# A nanobody against a Nocardiaceae NUDIX hydrolase

The starting design is a 122-residue nanobody that lays its long CDR3 loop along a strand of its target, a NUDIX hydrolase from Nocardiaceae. Every structure and outcome here is computed, and none is an experimental measurement.

Target: MSPADRANSRRRQPRRRGSAGNAAKTTGAQRGEAERKPRMRTVRETSAGGLVVDGLDGPREKRCAALIGRTDRRGRLLWSLPKGHIEEGETAEQTAIREVQEETGIHGTVVAELGSIDYWFVTEGRRVHKTVHHYLMRCLGGELSDADVEVTKVAWVPLSELDSRLAYADERRLAEVANRLIDRMENGRQ

Starting design: QLQLVESGGGLVQAGGSLRLSCTASGFTYDMGWFRQGPGKEREFVASITRDGSKTYYADSVKGRFTISRDNAKNTLYLQMNSLKSEDTAVYYCATVEVEGPDDGFIVRPAEWGKGTRVTVSS

In silico complex, binder last:
Amino acid sequence: MSPADRANSRRRQPRRRGSAGNAAKTTGAQRGEAERKPRMRTVRETSAGGLVVDGLDGPREKRCAALIGRTDRRGRLLWSLPKGHIEEGETAEQTAIREVQEETGIHGTVVAELGSIDYWFVTEGRRVHKTVHHYLMRCLGGELSDADVEVTKVAWVPLSELDSRLAYADERRLAEVANRLIDRMENGRQ
Amino acid sequence: QLQLVESGGGLVQAGGSLRLSCTASGFTYDMGWFRQGPGKEREFVASITRDGSKTYYADSVKGRFTISRDNAKNTLYLQMNSLKSEDTAVYYCATVEVEGPDDGFIVRPAEWGKGTRVTVSS
């Protein structure tokens, strides 16, 4: 029994592009029929992450942040800040705490905002404009873990090395913000 | 340090064409074009890998716009045909990181030009 031989018509999902939907399953717009408005192809998603610092209240040379590493298509190991999608019912801060723990194994608490990063994920028939809110976080415990299947490595990286270790310029700028914030907190300024 | 300068913007009638250029003081990067229309946020238009082997387009411009580069002249181009009023925007070139799975890509801008204005009149 296979209605499929004329079935192509049975789908109520009014998208025509095949499985472009896998990337879209993350919350991007689903594909649709011919009369749906083309400009709905750009979907905005909001994520959150953090720069979790061990030794935040101690001497500068001992402060380290947990970074995640992923291998790109060119075989390079690229270091970046942990982050993930904000789920229904979560605040951006709650998401940052959860995603840092999931991706690095480190339990932390939010201390201050660092700012946001924008980038675009583009696939057939869809564009996703992602905004990631990052937070400065204090390490409260945990041990580094790369159990998350999307993460190749995790490491503590001295704050002084973030500029050379982080793969992306926008995250390097957030690291600079973090250094300034920590200096102000240490001197009693906020 | 890296300087990106766009040119070629102007006023054009709907259905017309324009060619934008972006010259860079160094040209060893993946590159992209973005635009920002009145009252809108900046959006992705097109990108091209550093060796020119792959190009990527927003759906709204596919078939109408062509990105290309001339690495000997450190110049990025955007040929815009069949222009619509919705294409009115300030257009920016940028260096980008482009990465992603086989069915998509991620475009992460790093350095931006100052922009060139395109107005499409109806």

Numbering is sequential along each chain and follows no antibody scheme. The loop's backbone pairs with target W120 and V122, while binder F34 and F44 cover the W120 side chain. Nearby, binder E41 forms a salt bridge with target R44.

All mutations are in the binder. Each variant is built from and compared with the reference, the best design so far.

## CDR3 around target Y119 and W120

What does R108P do?

Result: The variant scores far below the reference. Binder R108 lies against target Y119 and Y168 and forms salt bridges with D170 and E171. Proline has neither the reach nor the charge for this, and it constrains the backbone, which may explain why the variant cannot be reliably placed.

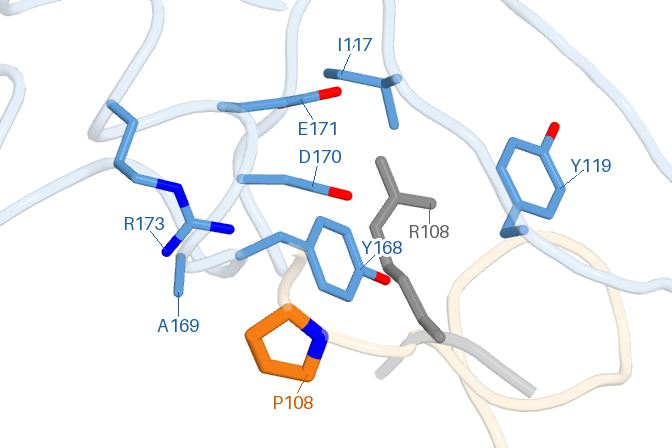
R108P overlaid on the earlier pose, with the old side chain gray, the new one orange and target residues, including Y119, D170 and E171, blue. Here and below, any dashes link polar atoms that lie close in one sampled model; a bond that most other predictions lack is treated as absent in the text.

How do E99T and P109W fare together?

Result: Predicted binding is greatly reduced. Binder E99 sits near the like-charged target D72, and binder P109 rests on target W120. The variant has no dependable modelled position. Threonine might ease repulsion while tryptophan might crowd the strand, but their effects cannot be separated.

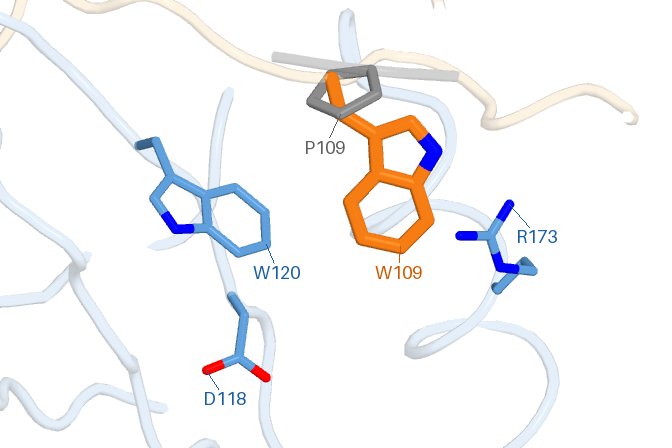
P109W with target D118, W120 and R173.

What happens with R108Q?

Result: It comes out far behind in the prediction, and the starting design remains the reference. Its placement is uncertain. Glutamine is flexible and polar but neutral, so together with R108P this suggests that target D170 and E171 favor a long, positively charged partner.

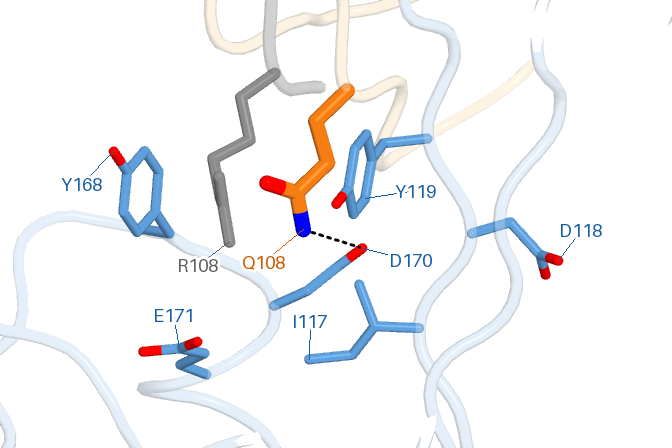
R108Q with target Y119, Y168, D170 and E171.

## The loop tip near target R73

Does D103E change the prediction?

Result: Predicted binding is essentially unchanged, and the mutation is not kept. Binder D103 only grazes target T123 and E124. The longer glutamate keeps the charge and also brushes target F121. Elsewhere, binder E99 gains a hydrogen bond to target Y168, with no evident net benefit.

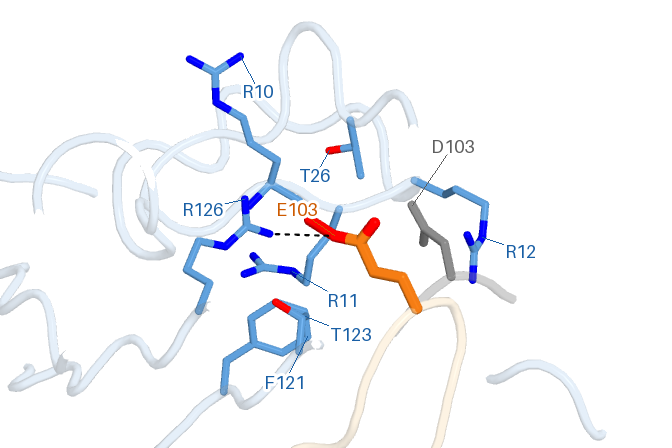
D103E with target F121, T123 and R126.

Where does G100D leave the design?

Result: It scores above the reference and replaces it. The backbone hydrogen bond from binder G100 to target R73 gives way to a faint contact, so the local change does not explain the gain. Binder R42 now lies against target W120 and makes a backbone hydrogen bond with it, which may contribute. Binder E99 also bonds to target Y168, although that brought no advantage with D103E.

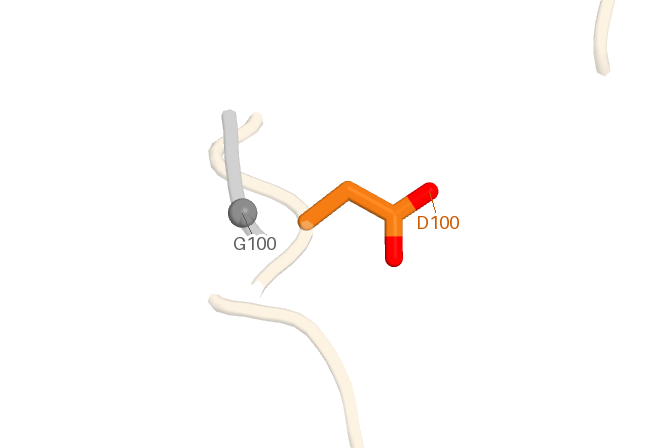
G100D, with the old binder overlaid on the new pose and no target residue near enough to draw.

What is the effect of E99L?

Result: Predicted binding is reduced, so glutamate stays. Binder E99 both leans on and hydrogen-bonds to target Y168, whereas leucine has no polar group and only skims it. The binder shifts, bringing its A110 against target A169 but taking its R42 and W112 off target W120. Either the missing bond or the shift could account for the drop.

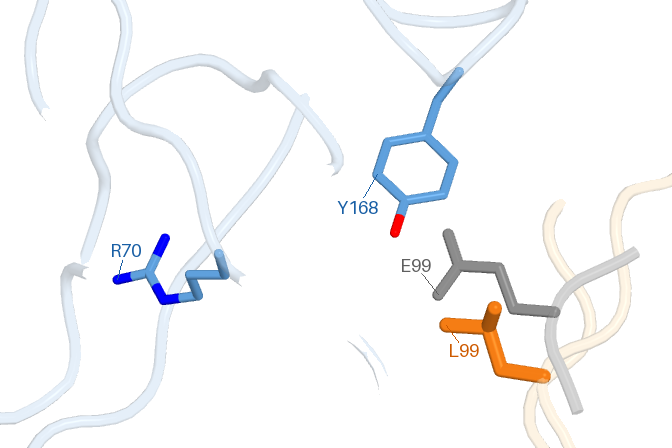
E99L with target R70 and Y168.

## The loop's flanks and the helix at target A169

How does D103Q with A110Y compare?

Result: The pair comes out ahead in the prediction, and both mutations are carried forward. Binder position 103 remains at the fringe of target F121 and T123. Binder A110 hardly reaches the target helix, while the broad tyrosine ring settles against its A169, D170 and R173. That added packing plausibly outweighs the loss of binder R42's backbone bond to target W120, though neither mutation is tested alone.

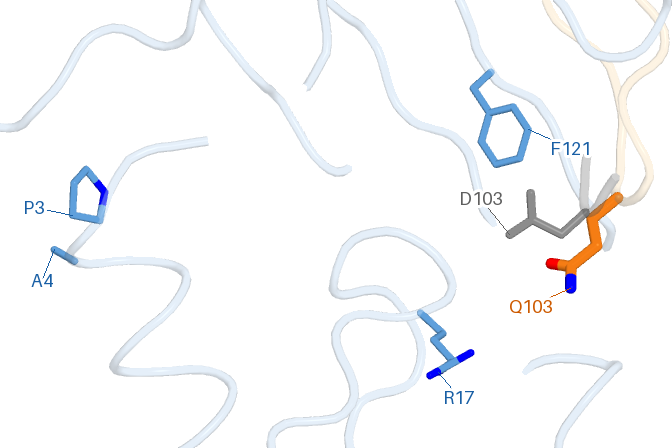
D103Q with target P3, A4, R17 and F121.

What follows from shortening a side chain with E97D?

Result: Predicted binding is improved, making this the new reference. Aspartate keeps the hydrogen bond to the target A169 backbone, gives up a salt bridge with target R172, and rests against Y168 in place of A169. As the binder shifts, its R42 and Y110 gain backbone hydrogen bonds with target W120 and R173, respectively. The shorter acid may let the loop seat more comfortably.

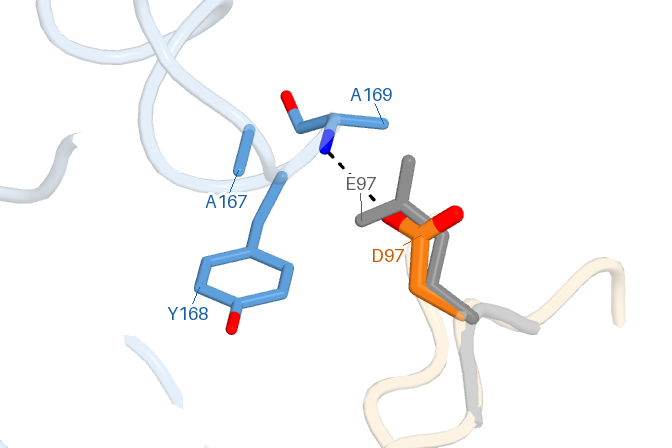
E97D with target A167, Y168 and A169, the old binder overlaid on the new pose.

## From the loop tip along the target strand

How does the design respond to D102G?

Result: It falls far behind the reference in the prediction. Binder D102 forms a salt bridge with target R73, and the variant has no trustworthy docking arrangement. Glycine removes the charge and adds flexibility, either of which could unsettle the tip.

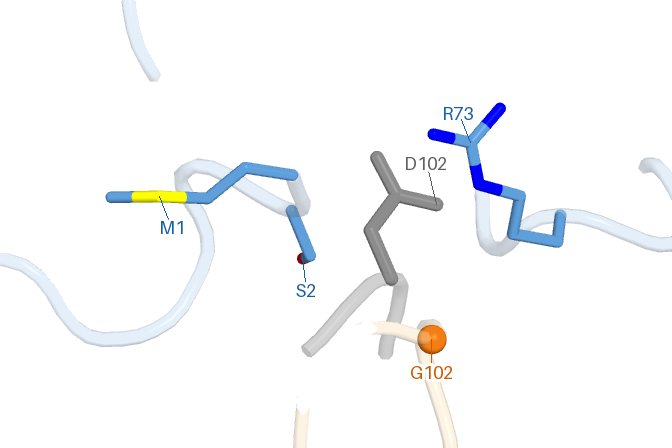
D102G overlaid on the earlier pose, with target M1, S2 and R73.

What do V107I and P109V do in combination?

Result: The variant scores far below the reference. Binder I107 preserves the backbone pairing with target W120, while V109 still contacts that residue and adds a backbone bond to target D118. However, the binder moves, and its R42, D59 and D97 lose hydrogen bonds to target W120, G125 and A169, respectively. The cost probably lies in these wider losses and cannot be assigned to one mutation.

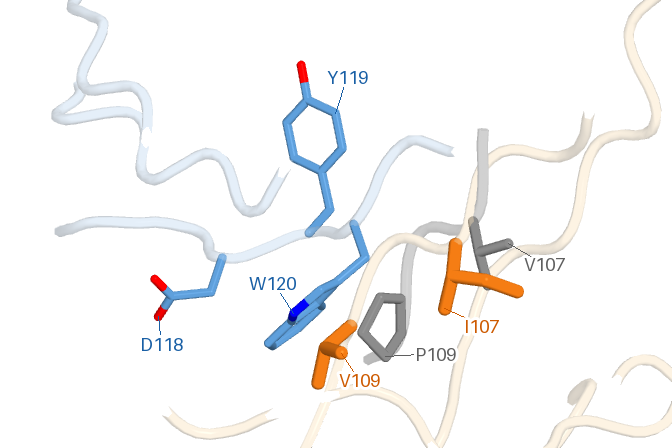
V107I and P109V with target D118, Y119 and W120.

What about Q103I?

Result: Predicted binding is sharply reduced. Binder Q103 has only glancing contact with target F121 and T123, and the variant cannot be placed with confidence, so contacts do not explain the outcome. A hydrophobic residue that branches near the backbone may suit this bend less well than aspartate, glutamate or glutamine.

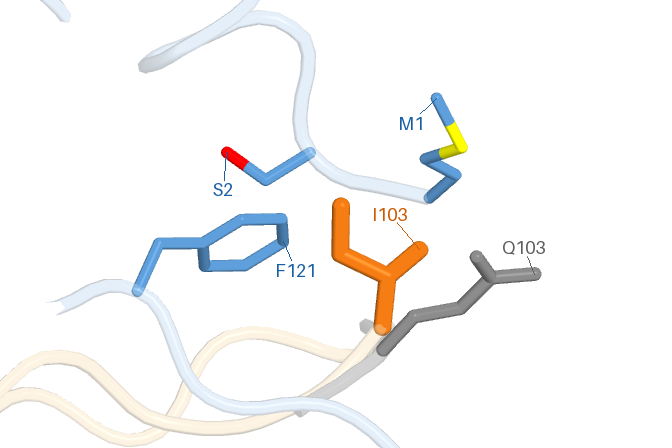
Q103I overlaid on the earlier pose, with target M1, S2 and F121.

Where does P109V with Y110S rank?

Result: It comes out far behind in the prediction. Valine still meets target W120, and serine retains the backbone bond to target R173 but lacks tyrosine's packing against A169. The binder shifts, and its D59 loses the bond to target G125. Losing proline's rigidity, tyrosine's bulk or both could be responsible.

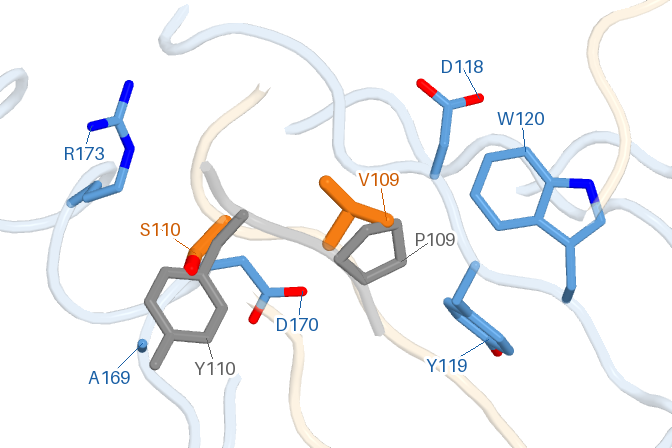
P109V and Y110S with target W120, A169, D170 and R173.

How does D102I fare?

Result: This variant scores far below the reference. Its position on the target is unresolved, and isoleucine cannot form a salt bridge with target R73. Since flexible glycine and bulky isoleucine both do poorly, the missing negative charge is the simplest shared explanation.

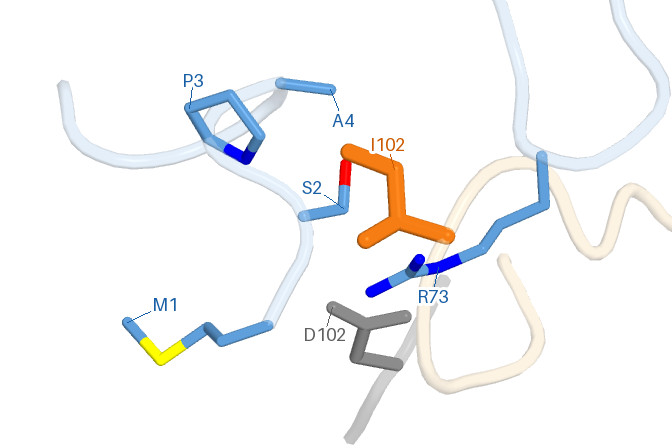
D102I overlaid on the earlier pose, with target M1 to A4 and R73.

What happens when Q103I is paired with F105M?

Result: Predicted binding is greatly reduced. Binder F105 pairs its backbone with target V122 and sets its ring against it, but the variant yields no reliable arrangement for comparison. Q103I alone already causes a large drop, so this says little about methionine.

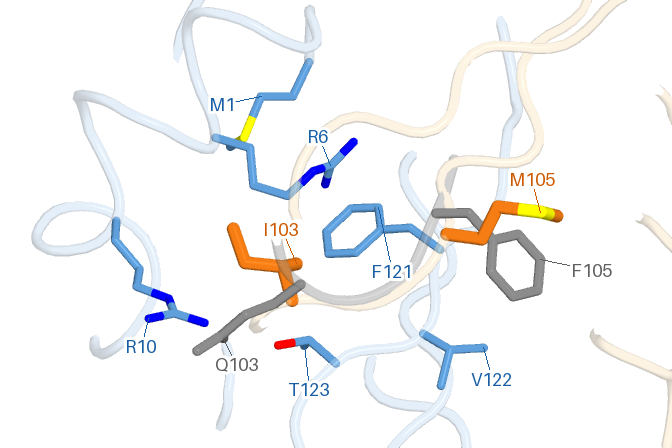
Q103I and F105M with target F121, V122 and T123.

What comes of Q103E together with P109V?

Result: The pair lands far behind the reference in the prediction. In a shifted pose, binder E103 meets target R16, and V109 leaves target W120 for a backbone bond with A169. Binder E111 gains a salt bridge with target R172, but binder R50 approaches the like-charged target R74. Binder D59 loses its bond to target G125, and E41 and D97 lose packing against target R44 and Y168. Glutamate at 103 is tolerated in the starting design, so P109V is the likelier cause, though it is never isolated.

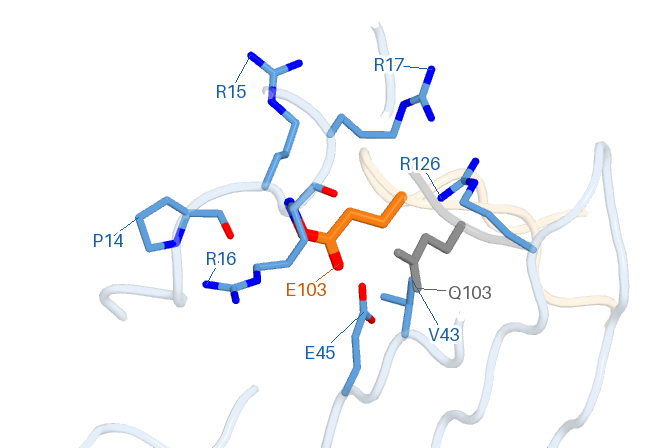
Q103E with target R15, R16 and R17, the old binder overlaid on the new pose.

What does F105I do?

Result: It scores far below the reference. Isoleucine keeps the backbone pairing with target V122 but loses the side-chain packing. The binder moves, and its R42 and Y110 lose their backbone bonds to target W120 and R173. The flat aromatic ring appears to help position the whole loop.

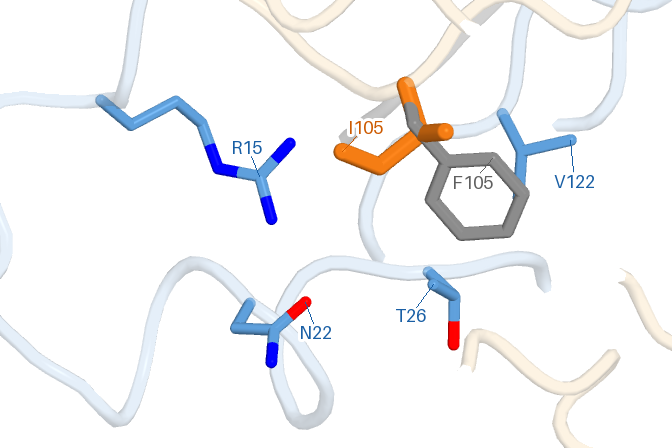
F105I with target R15, N22, T26 and V122, the old binder overlaid on the new pose.

## The whole interface

The best design carries E97D, G100D, D103Q and A110Y. It comes out far ahead of the start in the prediction, and its interface is modelled with moderate confidence.

Final design: QLQLVESGGGLVQAGGSLRLSCTASGFTYDMGWFRQGPGKEREFVASITRDGSKTYYADSVKGRFTISRDNAKNTLYLQMNSLKSEDTAVYYCATVDVEDPDQGFIVRPYEWGKGTRVTVSS

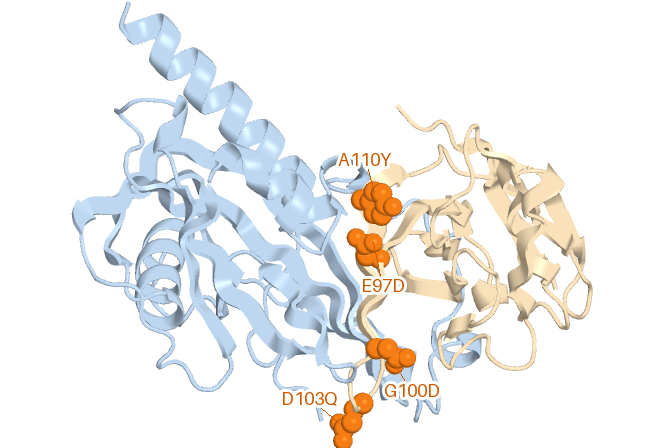
The final complex, with the target pale blue, the binder pale orange and side chains that differ from the start as orange spheres.

The predictions favor a binder that pairs its backbone at 105 and 107 with the target strand and surrounds target W120 with rings, here F34, F44, P109 and W112. They favor phenylalanine at 105 against target V122, arginine at 108 facing target D170 and E171, and aspartate at 102 facing target R73. Around target Y168 and A169, they prefer a short acid at 97, a hydrogen-bonding glutamate at 99 and probably tyrosine at 110. Aspartate is preferred to glycine at 100, and position 103 is best kept polar.

The predictions argue against removing the charge at 102 or 108, placing isoleucine at 103 or 105, or using leucine at 99. Replacing P109 also looks risky, although that evidence comes only from paired mutations.